# Designing a nanobody against a bacterial DUF4351 domain-containing protein

The site on this bacterial DUF4351 domain-containing protein posed a problem of mixed chemistry. Its largely helical surface set alanines and leucines among glutamates and arginines, so a binder had to cover nonpolar ground while accommodating charges of both signs.

Target sequence: MPYLSTIERMAIKRGFEKGRSEGRSEGRSEGQALGQAELLARILRRRFGELPAWAERRLAQATSVQLEGWTDRVLDAATLEAVFD

Starting nanobody (VHH): QVQLQESGGGLVQAGGSLRLSCAASAADFDTLVMGWYRQAPGKERAAAAAALNAGNTWAADSVKGRFTISRDNAKNTVYLQMNSLKPEDTAVYYCAARKLFDYSYRYWGQGTQVTVSS

This is the structural model for those sequences.
């Protein structure tokens, strides 16, 4: 359940890269950050099930730097807490 | 169980400004993505702006640089500051809310009319 197949990992990575590219074409980080947070929340639910309130708040209050770091860990972290380290 | 109420619409001259407010009745308002949508006569409803939080917001290309979404989580309120208004901004403006992991907005206000005269 916490593991993702190679094909799933590649599809998720493509989604993150596409979101960055589309945000870059607008010349602002605000659209990119919202798209990253949306995708990250969906991946977290798929890996770990229903998110506890503390995780939802962390996502809702995230800075762009935090979102980038959490995105880097979301596929390989062993636990939900480790993503938000 | 989220209820949304818009206010601040009205008639304004082109080049003018208007600020819309949306009061939310919601537990955990700070976890919601808040958005403003608009529907011009004869057109489909379209997103104008969205806010994850105070520092992470988005605005559609058609209003970028002119409209700014903001939110005050202490007051359960989201705002849309509209500057340099044009007649094509004439529409009903809707406040909307969703969870981050939802694919669509589940909660909608009744809408407020904005009319921009030339």
């Amino acid at each position: 359940m916490p593991y993702l197949s190679t094909i799933e990992r590649m599809a998720i990575k493509r989604g993150f890269e596409k979101g960055r590219s589309e945000g870059r074409s607008e010349g602002r980080s605000e659209g990119q950050a919202l798209g990253q947070a949306e995708l990250l929340a969906r991946i977290l639910r798929r890996r770990f099930g229903e998110l506890p309130a503390w995780a939802e708040r962390r996502l809702a209050q995230a800075t762009s730097v935090q979102l980038e770091g959490w995105t880097d860990r979301v596929l390989d972290a062993a636990t939900l807490e480790a993503v938000f380290d | 169980q989220v209820q949304l109420q818009e206010s601040g619409g009205g008639l304004v001259q082109a080049g003018g400004s208007l600020r819309l407010s949306c009061a939310a009745s919601a537990a955990d308002f700070d976890t919601l993505v808040m958005g403003w949508y608009r529907q011009a006569p004869g057109k489909e409803r379209a997103a104008a702006a969205a806010a994850l939080n105070a520092g992470n917001t988005w605005a559609a290309d058609s209003v970028k640089g002119r409209f700014t979404i903001s939110r005050d989580n202490a007051k359960n309120t989201v705002y849309l500051q509209m500057n340099s208004l044009k007649p094509e901004d004439t529409a009903v403006y809707y406040c909307a809310a969703r969870k981050l992991f939802d694919y669509s907005y589940r909660y909608w206000g009744q809408g407020t009319q904005v009319t921009v005269s030339s």

Every structure and binding effect described here was computed, not measured. Numbering runs sequentially along each chain and follows no antibody scheme. Each mutant was built on and compared with the template, the best binder up to that point.

## Arginine in place of Asp30

According to the structural model, this CDR1 swap decreased binding. Asp30 had formed a salt bridge with target Arg57, so reversing its charge probably turned attraction into repulsion. The mutant had no reliable pose to confirm this.

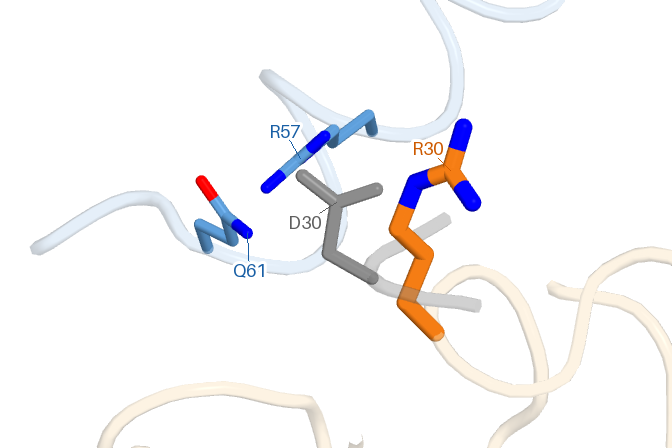
Arginine in place of binder Asp30 near target Arg57 and Gln61, with the old side chain gray, the new one orange and target residues blue. Each close-up shows one of several predicted models, with close polar atoms joined by dashes; a bond that most other predictions lack is treated as absent in the text.

## Phenylalanine in place of Leu52, lysine in place of Trp58

The predicted outcome of these CDR2 swaps was a loss of binding. Leu52 had rested against target Leu34 and Ala60, and Trp58 against target Gly31. Added bulk or charge may have spoiled those contacts, but the mutant could not be placed with confidence.

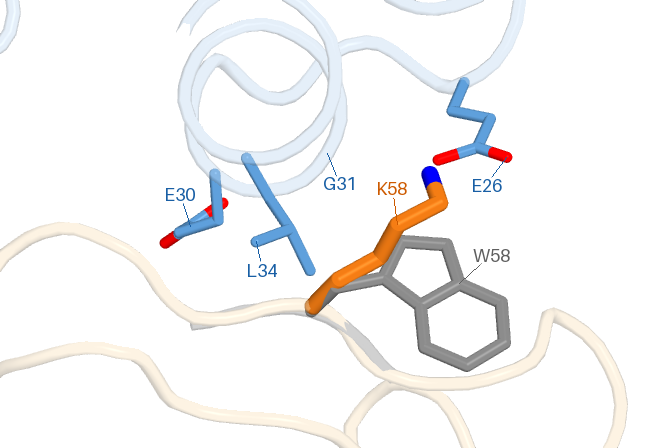
Lysine in place of Trp58, laid onto the template's pose, with target Glu30, Gly31 and Leu34.

## Isoleucine in place of Leu52, phenylalanine in place of Leu100

This mutant's modelled binding underperformed the template's. Leu100, in CDR3, had nestled among target Ala37, Glu38, Ala41 and Leu59. Both swaps preserved hydrophobicity, suggesting that shape mattered too, although the new pose was uncertain.

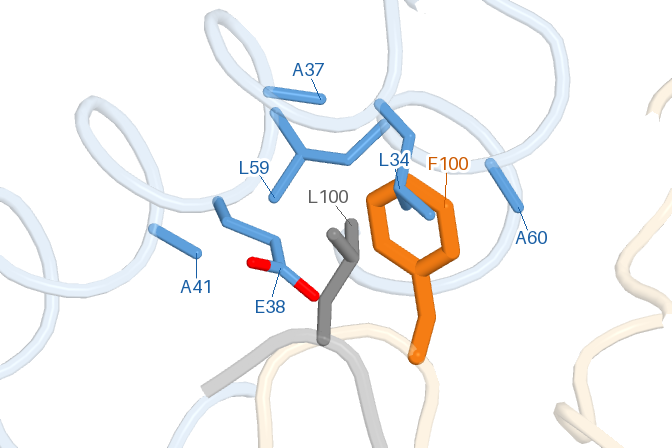
Phenylalanine in place of Leu100, with target Ala37, Glu38, Ala41 and Leu59.

## Tyrosine in place of Leu52, asparagine in place of Leu100

This pair was expected to weaken binding severely. No dependable pose emerged. Both leucines had covered mostly nonpolar target surface, where polar groups would plausibly give up water without finding hydrogen-bond partners.

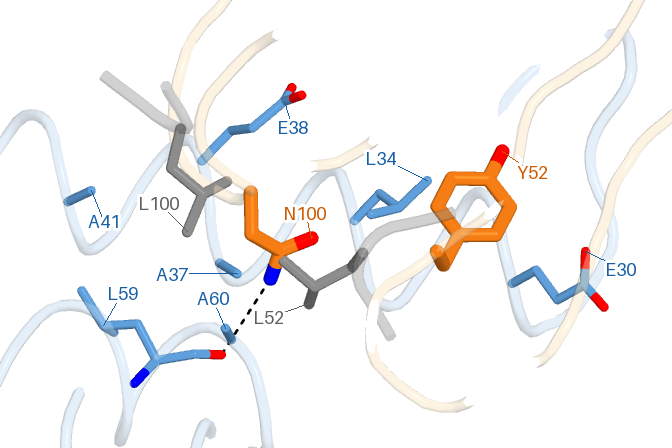
Tyrosine and asparagine in place of Leu52 and Leu100, with target Leu34, Ala37, Leu59 and Ala60.

## Serine in place of Asp30, arginine in place of Asn56

I'd call this mutant a predicted loser for binding. Serine lacked the charge that had paired with target Arg57. Asn56, in CDR2, had touched target Ala33 and hydrogen-bonded to the backbone of target Ala62. With the pose unresolved, either swap could have been responsible.

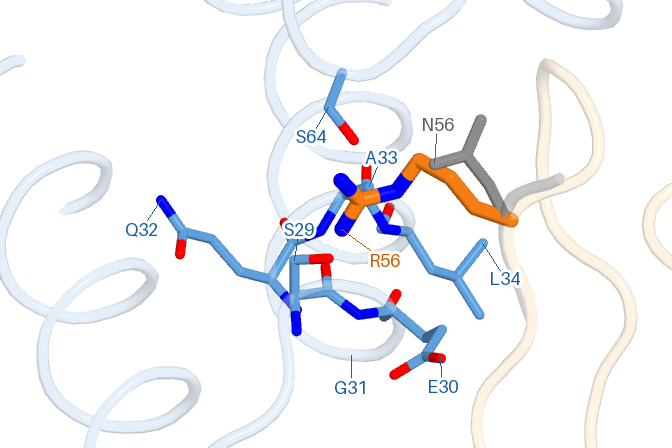
Arginine in place of Asn56, laid onto the template's pose, with target Ala33, Leu34 and Ser64.

## Leucine in place of Asn53, lysine in place of Arg98

These swaps seemed to hurt badly in the prediction. Asn53, in CDR2, had hydrogen-bonded to the target backbone at Ala60 and Ala62, which a leucine side chain cannot do. Arg98, in CDR3, had formed a salt bridge with target Glu38. Lysine kept the charge with a different reach, but no trustworthy pose showed its effect.

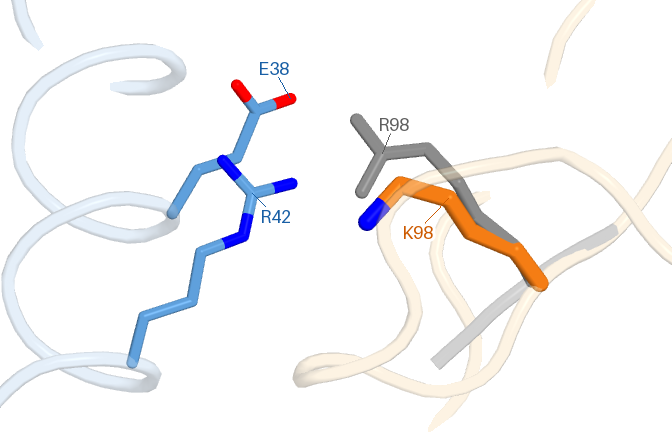
Lysine in place of Arg98, laid onto the template's pose, with target Glu38 and Arg42.

## Glutamine in place of Thr31

According to the model, Gln31 decreased binding. The compact CDR1 threonine had lain against target Glu56 and Arg57. A longer side chain may have fitted poorly there, though the mutant's placement was doubtful.

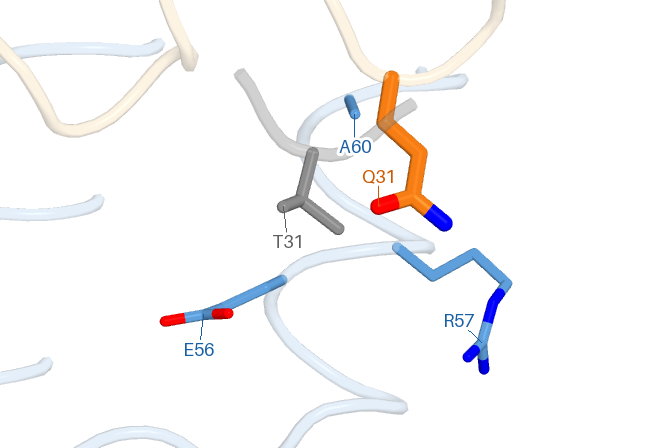
Glutamine in place of Thr31, with target Glu56, Arg57 and Ala60.

## Phenylalanine in place of Ala50, asparagine in place of Arg98

The computed outcome of this pair was a loss of binding. Ala50, in CDR2, had only grazed target Leu34, while Arg98 had paired with target Glu38. Crowding by the ring or loss of the salt bridge could explain it; the pose was too uncertain to tell.

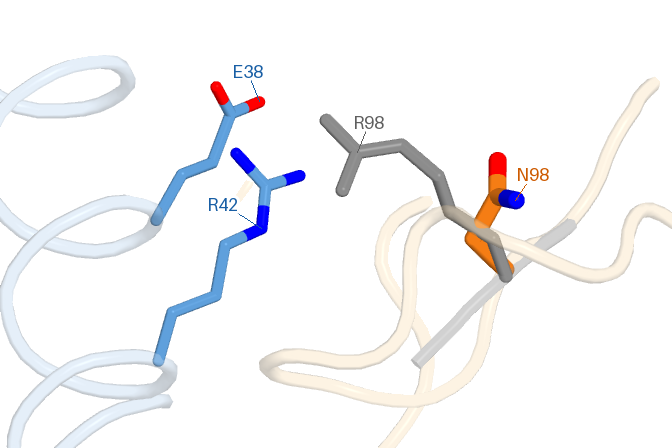
Asparagine in place of Arg98, laid onto the template's pose, with target Glu38 and Arg42.

## Asparagine in place of Tyr103

The Asn103 mutant's predicted binding fell short of the template's. The CDR3 tyrosine had leaned on target Arg42. Asparagine was perhaps too short to do the same, but there was no firm pose to inspect.

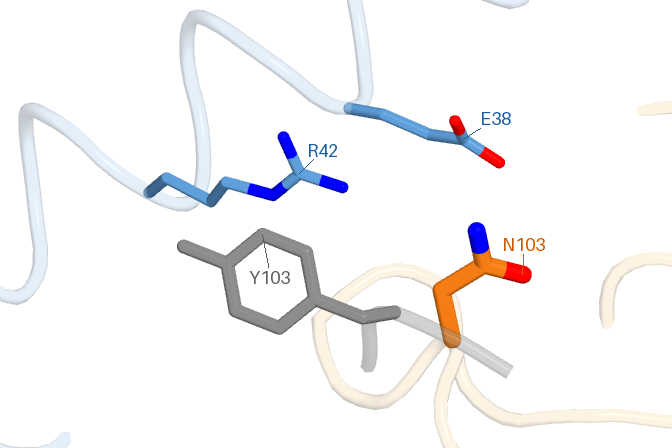
Asparagine in place of Tyr103, with target Glu38 and Arg42.

## Leucine in place of Asn53

On its own, Leu53 was expected to weaken binding. It gave no convincing pose, and the likely cost was the amide's hydrogen bonds to the target backbone. The drop was smaller than with Lys98 alongside, suggesting that lysine had added its own penalty.

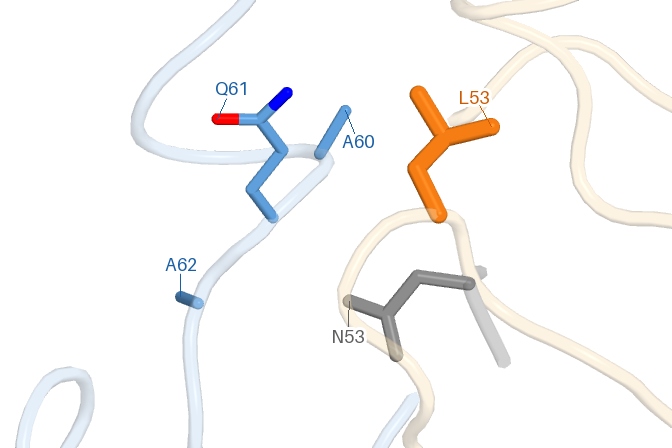
Leucine in place of Asn53, with target Ala60, Gln61 and Ala62.

## Glycine in place of Phe101, arginine in place of Tyr103

I'd call this CDR3 pair a big predicted winner. Phe101 had packed against target Ala41 and Arg45. Glycine gave that up, but kept the backbone hydrogen bond to target Arg42 and added one to target Glu38, perhaps because the loop could settle closer. Arg103 still lay against target Arg42, despite their like charges.

Elsewhere, binder Lys99 gained a salt bridge with target Glu50, Asn56 shifted toward target Leu34, and Asn53 and Asn56 lost their bonds to target Ala62. Neither swap could be credited alone, and both entered the template.

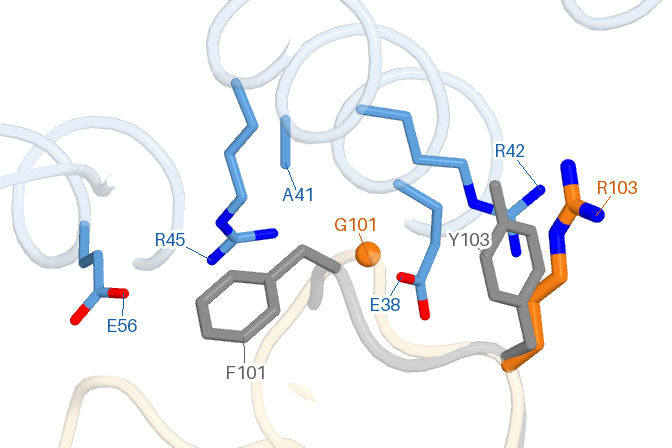
Glycine and arginine in place of Phe101 and Tyr103, with target Glu38, Ala41, Arg42 and Arg45.

## Leucine in place of Asn56

This swap seemed to help in the model. Asn56 had touched target Ala33 and Leu34, hydrogen-bonding to the latter's backbone. Leucine instead lay against target Ala33, Ala62 and Leu67, a nonpolar patch that probably suited it better. Binder Asn53 regained its bond to target Ala62, although Lys99 lost its bridge to target Glu50. Leu56 was carried forward.

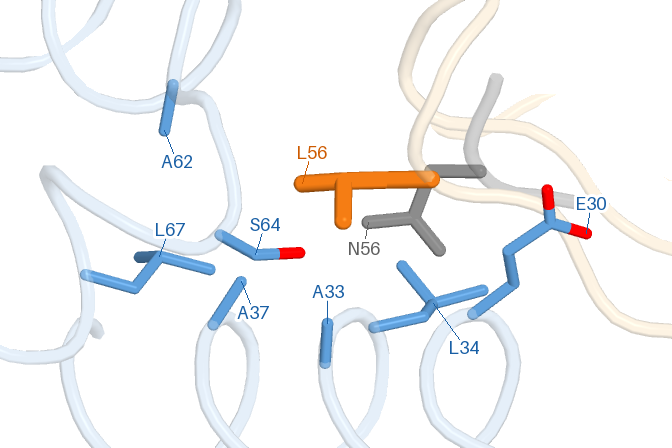
Leucine in place of Asn56, with target Ala33, Leu34, Ala62 and Leu67.

## Serine in place of Asp28

According to the structural model, Ser28 left binding essentially unaffected. It merely brushed target Arg57, where the CDR1 aspartate had made a salt bridge. Binder Asp30 may have been enough to satisfy that arginine. The template kept Asp28.

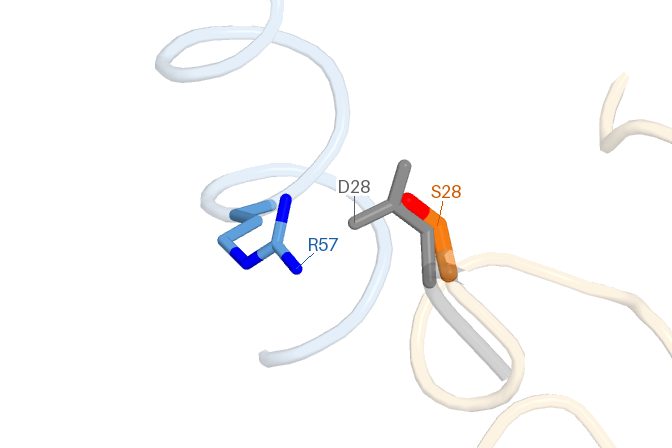
Serine in place of Asp28, with target Arg57.

## Arginine in place of Thr57, arginine in place of Lys99

The predicted outcome was a gain in binding. Thr57, in CDR2, had scarcely reached the target. Its replacement formed a salt bridge with target Glu30 and backbone-to-backbone hydrogen bonds with target Glu30 and Gly31. Arg99, in CDR3, lay against target Arg45 as lysine had. The contacts pointed toward binder position 57, but neither swap was tested alone. Both were kept.

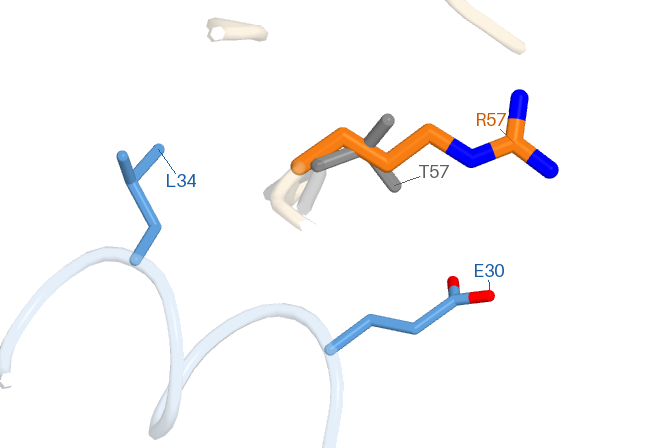
Arginine in place of binder Thr57, with target Glu30 and Leu34.

## Glutamate in place of Arg99

The Glu99 mutant's modelled binding fell far below the template's. Charge alone would have favored an acid beside target Arg45, yet glutamate lost that contact and only skimmed target Glu38. Packing by a long side chain may have outweighed the repulsion, or nearby target acids may have repelled glutamate.

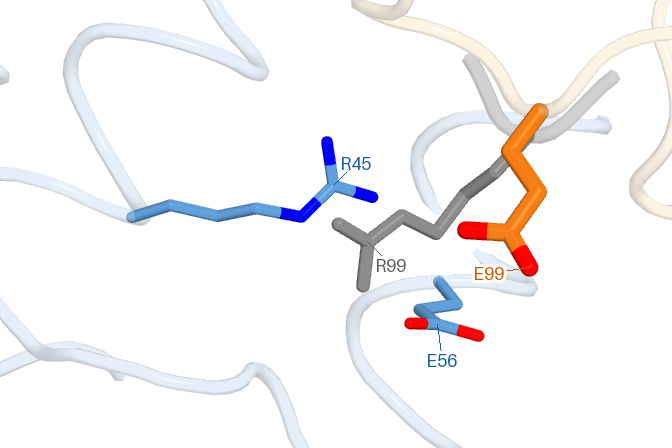
Glutamate in place of Arg99, with target Arg45 and Glu56.

## Glutamate in place of Asp30, glutamate in place of Arg99

This pair was expected to weaken binding. Binder Glu30 touched target Arg57 without aspartate's salt bridge, and Glu99 held no lasting contact with the target. The contacts did not explain why the drop was milder than for Glu99 alone.

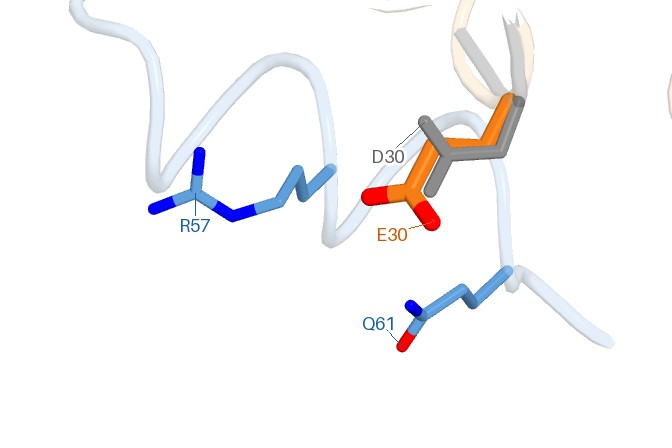
Glutamate in place of binder Asp30, with target Arg57 and Gln61.

## Phenylalanine in place of Leu100, isoleucine in place of Gly101

I'd call this mutant a heavy loser in the prediction. Phe100 kept target Ala41 and Leu59 and reached Glu56, but lost Ala37 and Glu38. Ile101 traded glycine's backbone bonds to target Glu38 and Arg42 for packing and a backbone bond at target Arg45. Binder Arg99 moved from target Arg45 to a salt bridge with target Glu56. The added bulk probably displaced the loop.

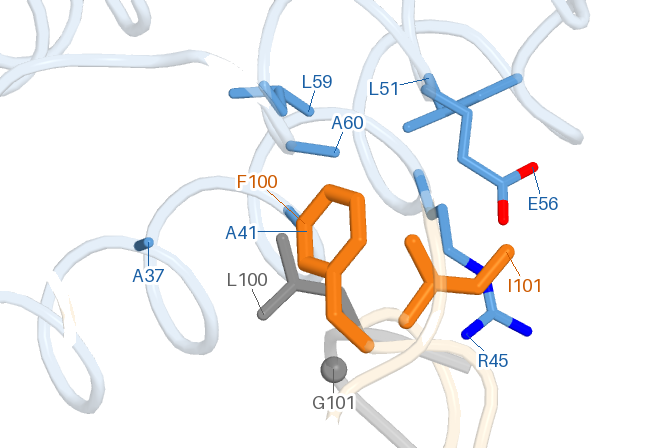
Phenylalanine and isoleucine in place of Leu100 and Gly101, with target Ala37, Ala41, Arg45, Glu56 and Leu59.

## Tyrosine in place of Leu56, alanine in place of Arg57

These swaps seemed to hurt predicted binding greatly. Tyr56 retained target Leu67 but lost Ala33 and Leu34. Ala57 kept neither the salt bridge to target Glu30 nor the backbone pairing, and binder Asn53 lost its bond to target Ala62. Together, the swaps apparently loosened CDR2.

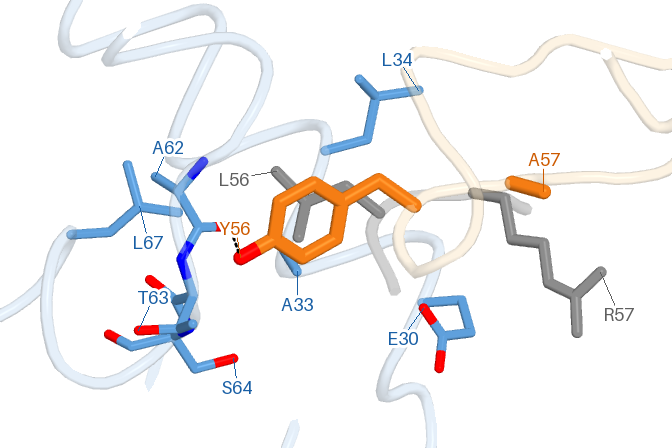
Tyrosine and alanine in place of binder Leu56 and Arg57, with target Glu30, Ala33, Leu34 and Leu67.

## The resulting nanobody

The best design carried Leu56, Arg57, Arg99, Gly101 and Arg103. It was predicted to bind far better than the start, with a confidently modelled interface.

Final sequence: QVQLQESGGGLVQAGGSLRLSCAASAADFDTLVMGWYRQAPGKERAAAAAALNAGLRWAADSVKGRFTISRDNAKNTVYLQMNSLKPEDTAVYYCAARRLGDRSYRYWGQGTQVTVSS

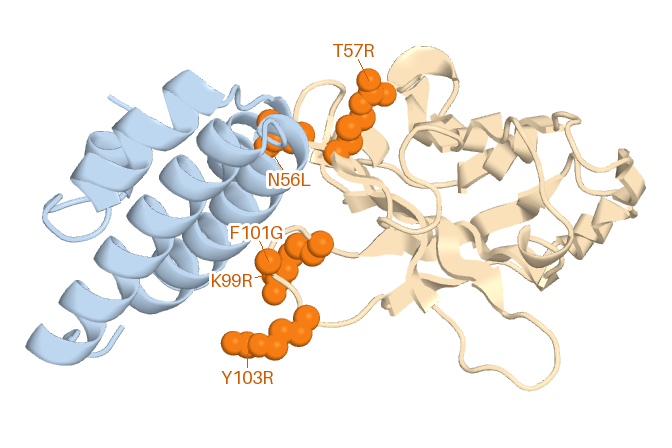
The whole final complex, with the target pale blue, the binder pale orange and the changed side chains as orange spheres.

## What this target wants from a binder

The predictions favored leucines at binder positions 52, 56 and 100, covering the nonpolar surface around target Ala33, Leu34, Ala37, Ala41, Leu59, Ala60 and Leu67. Around these lay salt bridges from binder Asp30 to target Arg57, binder Arg57 to target Glu30, and binder Arg98 to target Glu38. The models also preferred compact threonine at binder position 31, asparagine at 53 to bond with the target backbone, and glycine at 101, whose own backbone met target Glu38 and Arg42. Long side chains suited binder positions 99 and 103, even positive ones beside target arginines.

The predictions argued against a positive charge at binder position 30, an acid at 99 and leucine at 53. Aromatic or polar replacements for the leucines, and renewed bulk at 101, also fared poorly, though these were only tested in pairs.